Reading the interface of a minibinder against a PIN domain protein

The starting design is a helical minibinder of 65 residues, set against a PIN domain-containing protein from Balneolaceae. Every structure and every effect on binding described here is a computer prediction, with nothing measured.

Target sequence: MNKPVIDACVAIKWFLPEEKHEEAGILLSSYNSLIAPDLFFIEFDAIVTKKVRQRLVEQNDADTMVQEIRKLPFEVIPYSMISRLAFDLSSTLPITLYDACYLSVAIEFNQTVTTADMRFYRGIKQTPFAHFVETL

Starting binder: MEELTEEEREELEELVEEEFEEAKENGEEFDAREVIEKAKSEFDNPYGRTYLTLLVLRYYRRLQS

Structure prediction before any mutation:
């Protein structure tokens, strides 16, 4: 496996001292490049804005997080490239369309999603696609 | 979707079914990654992982009904 598909919850752990922060940092340092659907940036920003509204993250730190995530070596896959697969995965498997976007990227590039979302992981674990997804 | 002959389509469907039955006989879980990569390696015409995955999903739906 040459580049992990990263979900937004894993990426948040690179910036904040949350559970598995150290493991997320090791993942980041292990690869020269990362891959994600373009949805990733929407989800990352959404998590950051929510943490600001909850007063868990200061605005200046939030601004830094949003800027720094975009400097990382992501190969970004447009939704238009994966939309049919994502739709069929979500309509067939017990996962959201958003989860299906990450899974679609993993399938198309023969990579693995590294996720911190246990609902996604548990939803996929009982399906023929379990080997495309691992937990942090 | 890419154009597949009817014969190519039937061969892929048979492959997917055979892999499901083999996993069942061996008491193993079906592994979509393995089936997709096997199908890609066995055919000259690249069918794309999207199409192969749609076949796996179609078969999976039938098993859930």
């Amino acid at each position: 496996m040459n580049k992990p598909v990263i979900d937004a919850c894993v990426a948040i752990k690179w910036f904040l001292p949350e559970e598995k922060h150290e493991e997320a940092g090791i993942l980041l340092s292990s690869y020269n490049s990362l891959i994600a659907p373009d949805l990733f940036f929407i989800e990352f920003d959404a998590i950051v804005t929510k943490k600001v509204r909850q007063r868990l993250v200061e605005q200046n730190d939030a601004d830094t997080m949003v800027q720094e995530i975009r400097k990382l070596p992501f190969e970004v896959i447009p939704y238009s490239m994966i939309s049919r697969l994502a739709f069929d995965l979500s309509s067939t498997l017990p996962i959201t369309l958003y989860d299906a976007c990450y899974l679609s990227v993993a399938i198309e590039f023969n990579q693995t999603v590294t996720t911190a979302d246990m609902r996604f992981y548990r939803g996929i674990k009982q399906t023929p696609f379990a080997h495309f997804v691992e937990t942090l | 979707m890419e154009e597949l002959t009817e014969e190519e389509r039937e061969e892929l469907e048979e492959l997917v079914e055979e892999e499901f039955e083999e996993a069942k006989e061996n008491g193993e879980e079906f592994d979509a990654r393995e089936v997709i990569e096997k199908a890609k390696s066995e055919f000259d015409n690249p069918y794309g992982r999207t199409y192969l995955t749609l076949l796996v999903l179609r078969y999976y739906r039938r098993l859930q009904s």

The binder's third helix lies across the target's Leu85, Leu89, Leu93 and Phe129, with hydrogen bonds to Glu108 and Thr92 at either end. Its second helix and the preceding loop meet the target around Pro128, His131 and Asn110. Residues numbered up to 65 below are the binder's, and all higher numbers are the target's. Each mutant is compared with its parent, the best design up to that point.

1. What does R49M + L54Q + R61Y do to the starting design? The mutant ranks worse. In the parent, Arg49 hydrogen-bonds to the backbone of Glu108, Leu54 rests against Arg84 and Asp88, and Arg61 bonds to Thr92. The mutant cannot be placed reliably on the target, and the loss cannot be assigned to any one edit.

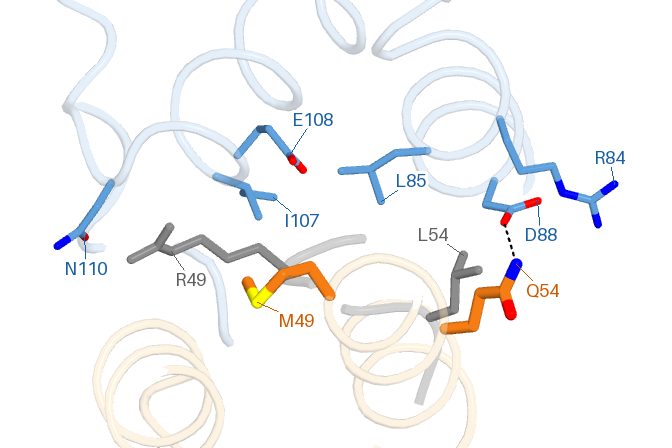
R49M and L54Q near Arg84, Asp88, Ile107 and Glu108, with old side chains gray, new ones orange and target residues blue. In every panel, a dashed line is a polar contact in that particular model; the text goes by what most predictions agree on, which may be fewer bonds.

2. How does L54K fare on its own? It ranks better and becomes the parent. Leucine lay against Arg84 and Asp88, whereas lysine brings a positive charge close to the positive Arg84. That would normally be unfavorable, so the contacts do not explain the gain.

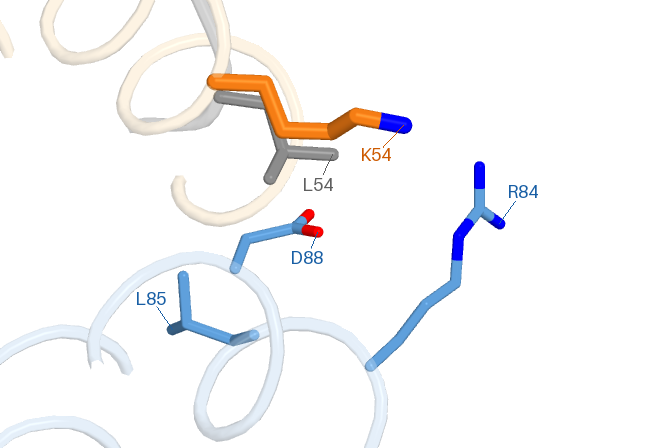
L54K beside Arg84, Leu85 and Asp88.

3. What happens when A32S adds a hydroxyl to the second helix? The mutant scores below the parent. Ala32 sits against Pro128 and Phe129, its backbone hydrogen-bonded to that of Pro128. Serine keeps all this and adds a bond to the same backbone. Perhaps that does not repay the cost of stripping water from a hydroxyl in a nonpolar spot.

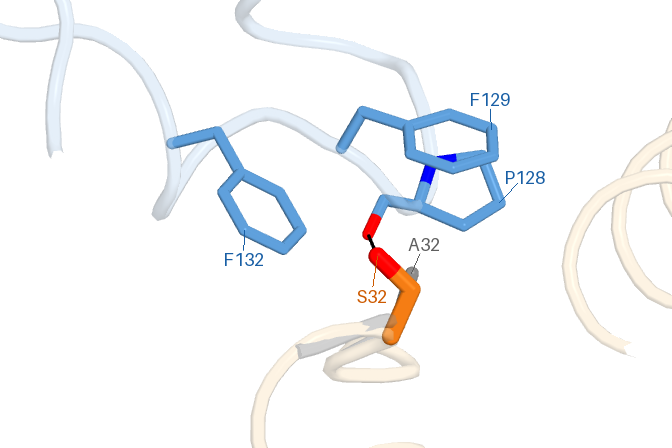
A32S with Pro128, Phe129 and Phe132.

4. Where does R33A + E37F + L57I land? Far below the parent, with no dependable binding arrangement. Arg33 had hydrogen-bonded to Asn110, Thr112 and the backbones of Gln111 and His131, while Glu37 only grazed Asn110. Leu57 had nestled among Asp88, Leu89, Thr92, Leu93 and Phe129. Cutting back the arginine or reshaping the leucine could each be costly.

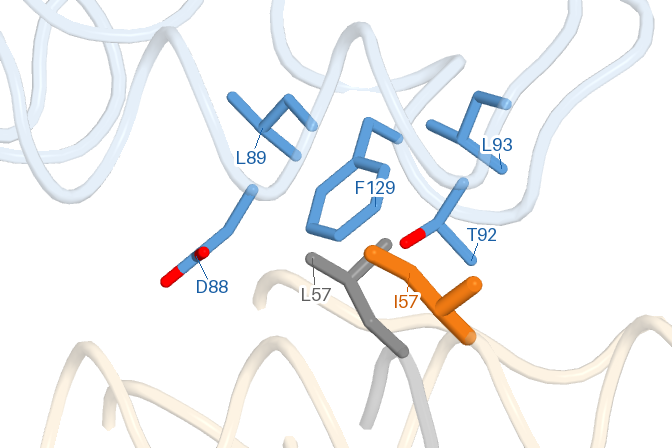
L57I among Asp88, Leu89, Thr92, Leu93 and Phe129.

5. What comes of the hydrophobic set E29W + R33L + R49F? It ranks far worse, and its position on the target is uncertain. Glu29 had no lasting contact, but both arginines donated hydrogen bonds that leucine and phenylalanine side chains cannot supply. Their loss is a plausible cause.

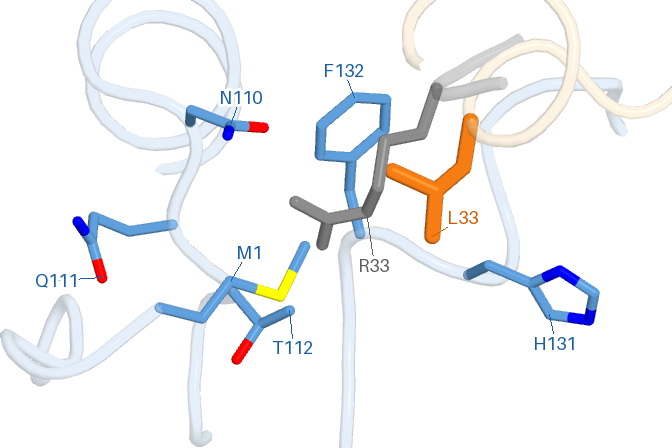
R33L near Asn110, Gln111, Thr112, His131 and Phe132.

6. How does the target receive the rings of A32F + E37Y + R61H? The mutant scores far below the parent and finds no convincing fit. Phenylalanine may be too large for the place of Ala32 against Pro128 and Phe129. However, the edits also replace Glu37 near Asn110 and the arginine that bonded to Thr92.

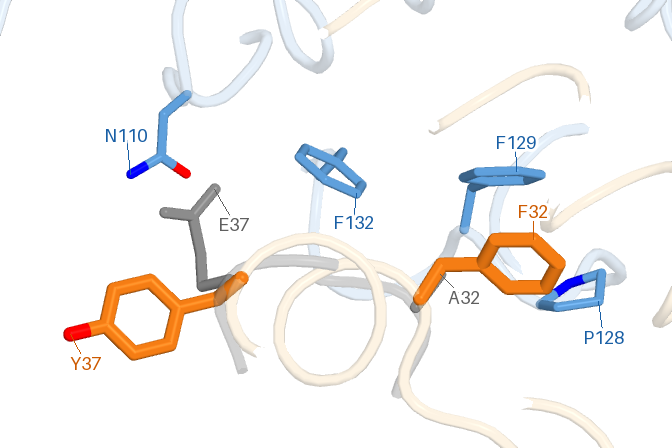
A32F and E37Y with Asn110, Pro128, Phe129 and Phe132.

7. What does R33K, one positive side chain for another, change? The mutant ranks about level with the parent, which is kept. Lysine lies against His131 and Phe132 without any of the arginine's hydrogen bonds. Those particular bonds therefore seem dispensable, at least when a long, positive side chain remains.

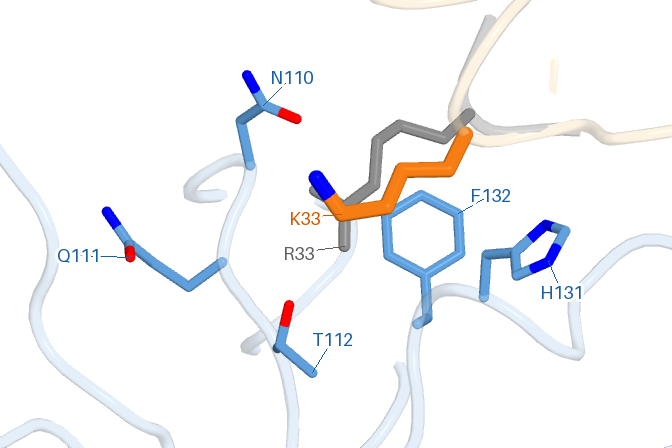
R33K beside Asn110, Thr112, His131 and Phe132.

8. And Y60L, toward the end of the third helix? This mutant ranks worse. The ring of Tyr60 spans Thr92, Leu93 and Pro128, but leucine reaches only Pro128. A broad side chain appears useful for bridging these two stretches of the target.

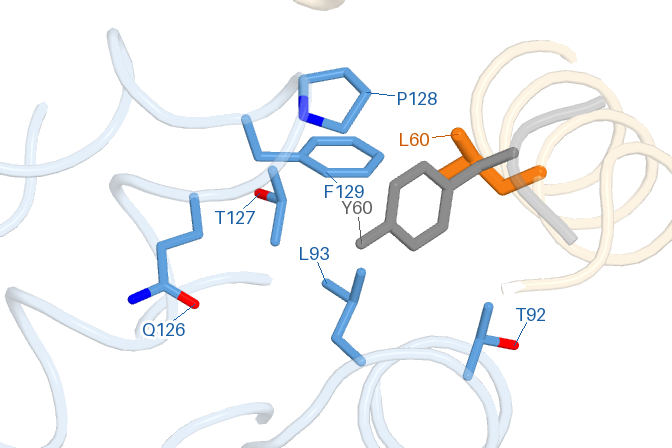
Y60L with Thr92, Leu93, Thr127 and Pro128.

9. What follows from F30H + R33E? The mutant falls far below the parent, and no trustworthy complex emerges. Phe30 had leaned on Pro128, and histidine offers a more polar ring. Glutamate reverses the charge at position 33 and cannot donate hydrogen bonds to backbone carbonyls. Either change could contribute.

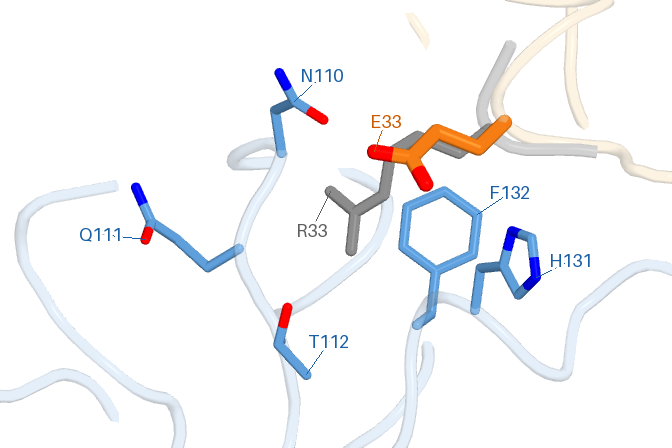
R33E near Asn110, Gln111, Thr112 and His131.

10. What does A32Y do as a single edit? It ranks far worse, leaving the binder without a well-defined placement. Here the cause lies at one position. With the backbone of Ala32 bonded directly to Pro128, there is probably no room for a ring between the chains.

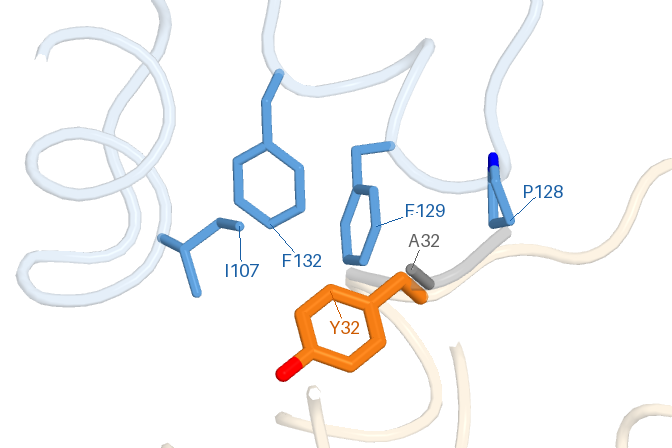
A32Y with Ile107, Pro128, Phe129 and Phe132.

11. Does the picture change with F20L + E29G + A32Y? No, this mutant also scores far below the parent and has no reliable fit. Phe20 only brushed Pro128, and Glu29 held no steady contact. Tyr32 was enough for such a drop by itself, so little can be learned about its companions.

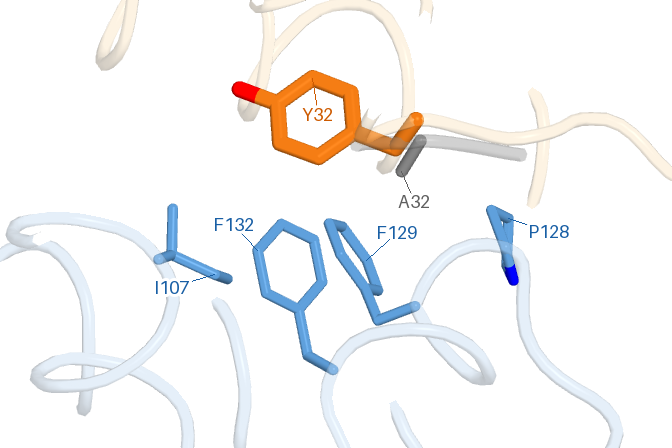
A32Y near Ile107, Pro128 and Phe129.

12. How does A32R + R49M + K54H compare? It ranks far worse, with its docking unresolved. Arginine at position 32 fits the suspicion that bulk crowds Pro128 and Phe129. Yet methionine also gives up the side-chain bond to the Glu108 backbone, and histidine replaces the lysine near Arg84, so the blame stays uncertain.

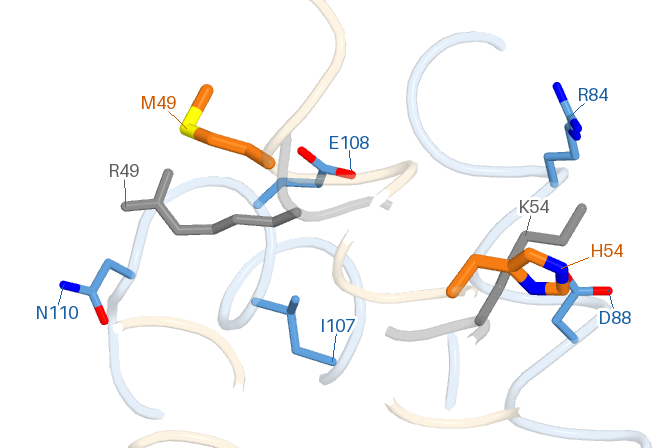
K54H and R49M, laid onto the earlier design's pose, with Arg84, Asp88, Ile107 and Glu108.

13. What about A32P + R49L + L57V? The mutant scores far below the parent. Proline, which has no backbone NH, loses the bond to Pro128. Leu49 touches Leu85, Ile107 and Glu108 but makes no hydrogen bond, and Val57 meets only Leu93 and Pro128. The bonds from Asp31 to His131 and Thr50 to Glu108 also vanish. New contacts from Ile36 and Lys40 apparently cannot compensate.

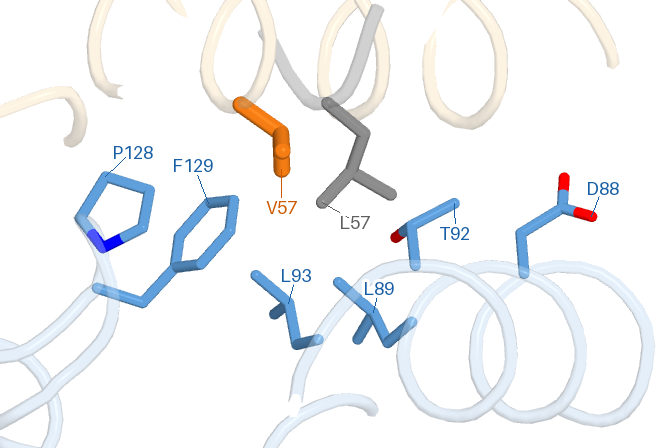
L57V among Leu89, Thr92, Leu93, Pro128 and Phe129.

14. What happens beside the target's Glu108 with R49F + T50H? The pair ranks worse. Phe49 touches Glu108 but lacks the arginine's bond to its backbone and the contact with Ile107. His50 still bonds to Glu108, although the link from the binder's backbone is gone. These losses may outweigh the contacts gained by Ile36, Glu37 and Val56.

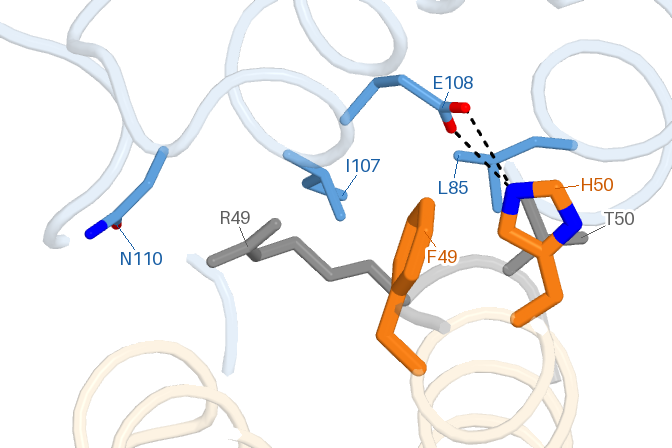
R49F and T50H beside Leu85, Ile107, Glu108 and Asn110.

15. How does R33L fare with no other edit? It ranks far worse, and the binder has no clear seat on the target. Lysine was tolerated here even without the bonds to Asn110 and Thr112. The contrast suggests that this site needs length, positive charge or both, which leucine lacks.

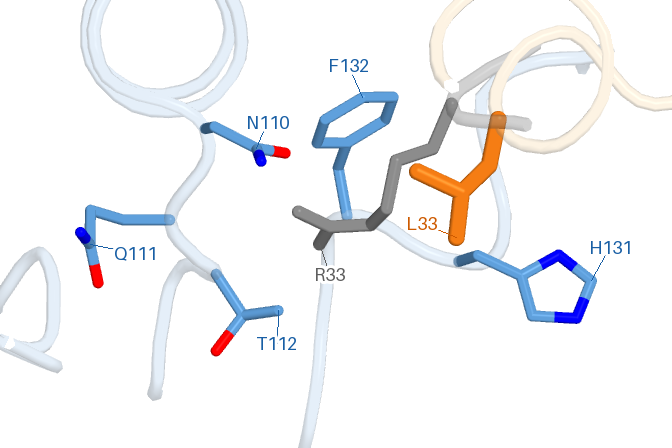
R33L with Asn110, Thr112, His131 and Phe132.

16. What is the effect of the charge reversals R49E + R61E? The mutant scores below the parent. Glu49 puts a negative charge near Glu108, where arginine had bonded to the backbone, and Thr50 loses a bond to Glu108 too. Glu61 still touches Thr92 but no longer bonds to it. Repulsion and lost hydrogen bonds are both reasonable explanations.

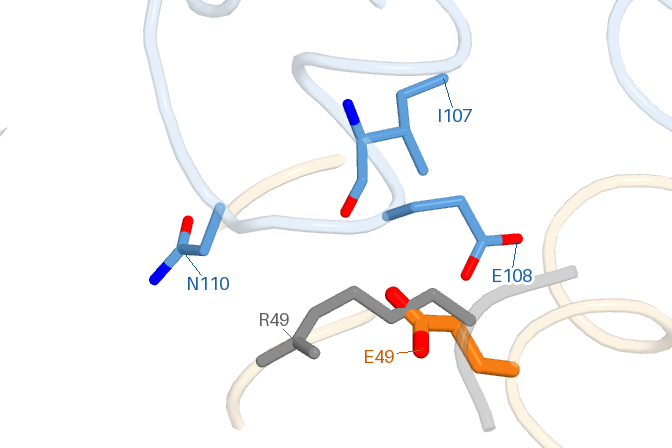
R49E near Ile107, Glu108 and Asn110.

17. Where does E29M + F30V + R33K rank? Far above the parent, which it replaces. Met29 lies on Thr127 and Pro128, where glutamate had no lasting contact, while Val30 skims the area that Phe30 covered. Lys33 bonds to Asn110 and rests on His131 and Phe132. Elsewhere, Ile36, Val56 and Tyr60 gain contacts, and Arg49 loses some packing against Glu108. Since R33K alone changed little, the loop edits probably matter, but neither is tested separately.

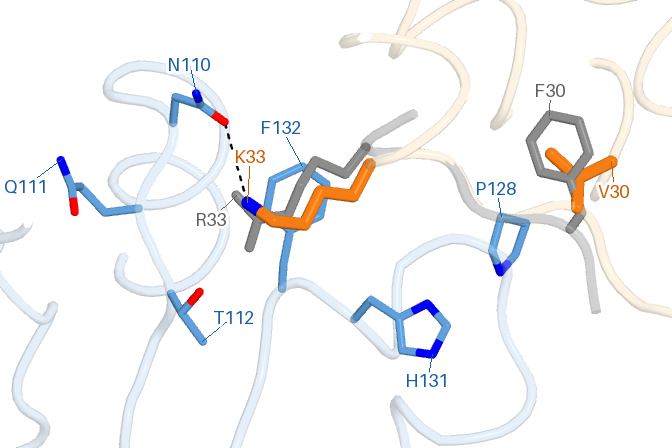
R33K and F30V with Asn110, Pro128, His131 and Phe132.

18. What does E37S + T50V do to this parent? The mutant ranks better, and both edits are carried forward. Glu37 had been bonding to Asn110, whereas serine makes no steady contact. Valine, shaped like threonine but without its hydroxyl, rests against Glu108 in place of bonding to it. Exposed hydrogen bonds compete with water and may be worth little, but the contacts do not show why removing these helps.

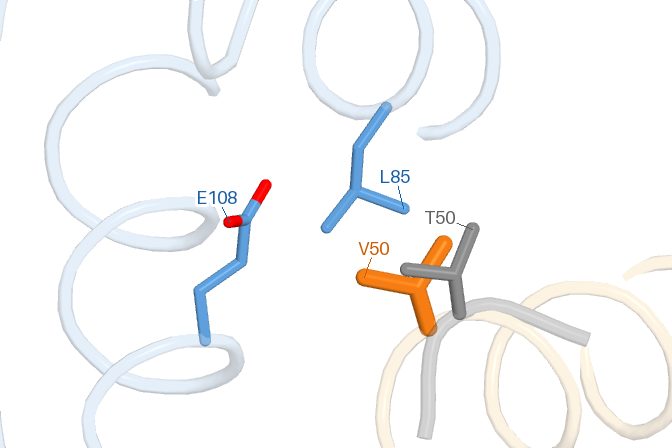
T50V beside Leu85 and Glu108.

19. How do the nonpolar edits T53A + V56I fare? They leave the ranking essentially unchanged, and the parent stays. Ala53 keeps Ile107 and Phe129 but lets go of Leu85, while Ile56 covers Pro128 and Phe129 as valine did. Pro46 and Lys54 gain packing contacts as Arg49 and Arg61 lose some, so the changes may roughly cancel.

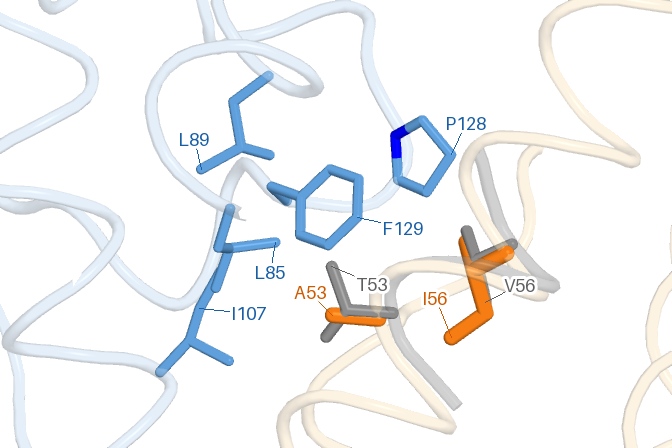
T53A and V56I with Leu85, Ile107, Pro128 and Phe129.

The best design overall is mutant 18, carrying E29M + F30V + R33K + E37S + T50V + L54K. It ranks far better than the starting design, and its interface is predicted with confidence.

Final binder: MEELTEEEREELEELVEEEFEEAKENGEMVDAKEVISKAKSEFDNPYGRVYLTKLVLRYYRRLQS

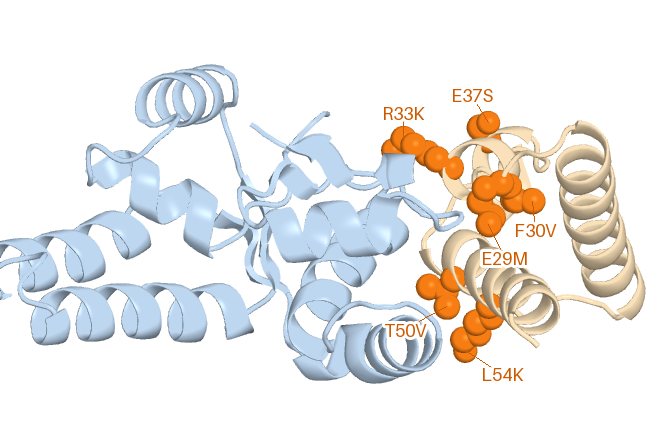
The whole final complex, with the target pale blue, the binder pale orange and side chains that differ from the start as orange spheres.

The predictions favor a binder that covers the target's nonpolar patch around Leu89, Leu93, Pro128 and Phe129. Leu57 sits at its center, flanked by Thr53 and Val56, and the broad ring of Tyr60 is preferred to leucine. Met29 and Val30, introduced together, line Thr127 and Pro128. Position 32 is best left as alanine, with its backbone bonded to Pro128. Serine ranks worse there, and every mutant with a bulky residue or proline at that spot ranks far worse.

Around this patch, the predictions favor a long, positive side chain at position 33, against His131 and Phe132, and argue against leucine there. Asp31 bonds to His131, Arg49 to the backbones of Ile107 and Glu108, and Arg61 to Thr92. Both arginines seem worth keeping, although they were only replaced alongside other edits, and a negative charge next to Glu108 looks best avoided. Lysine is favored over leucine at position 54 for reasons that remain unclear, while positions 37 and 50 can do without hydrogen bonds to the target.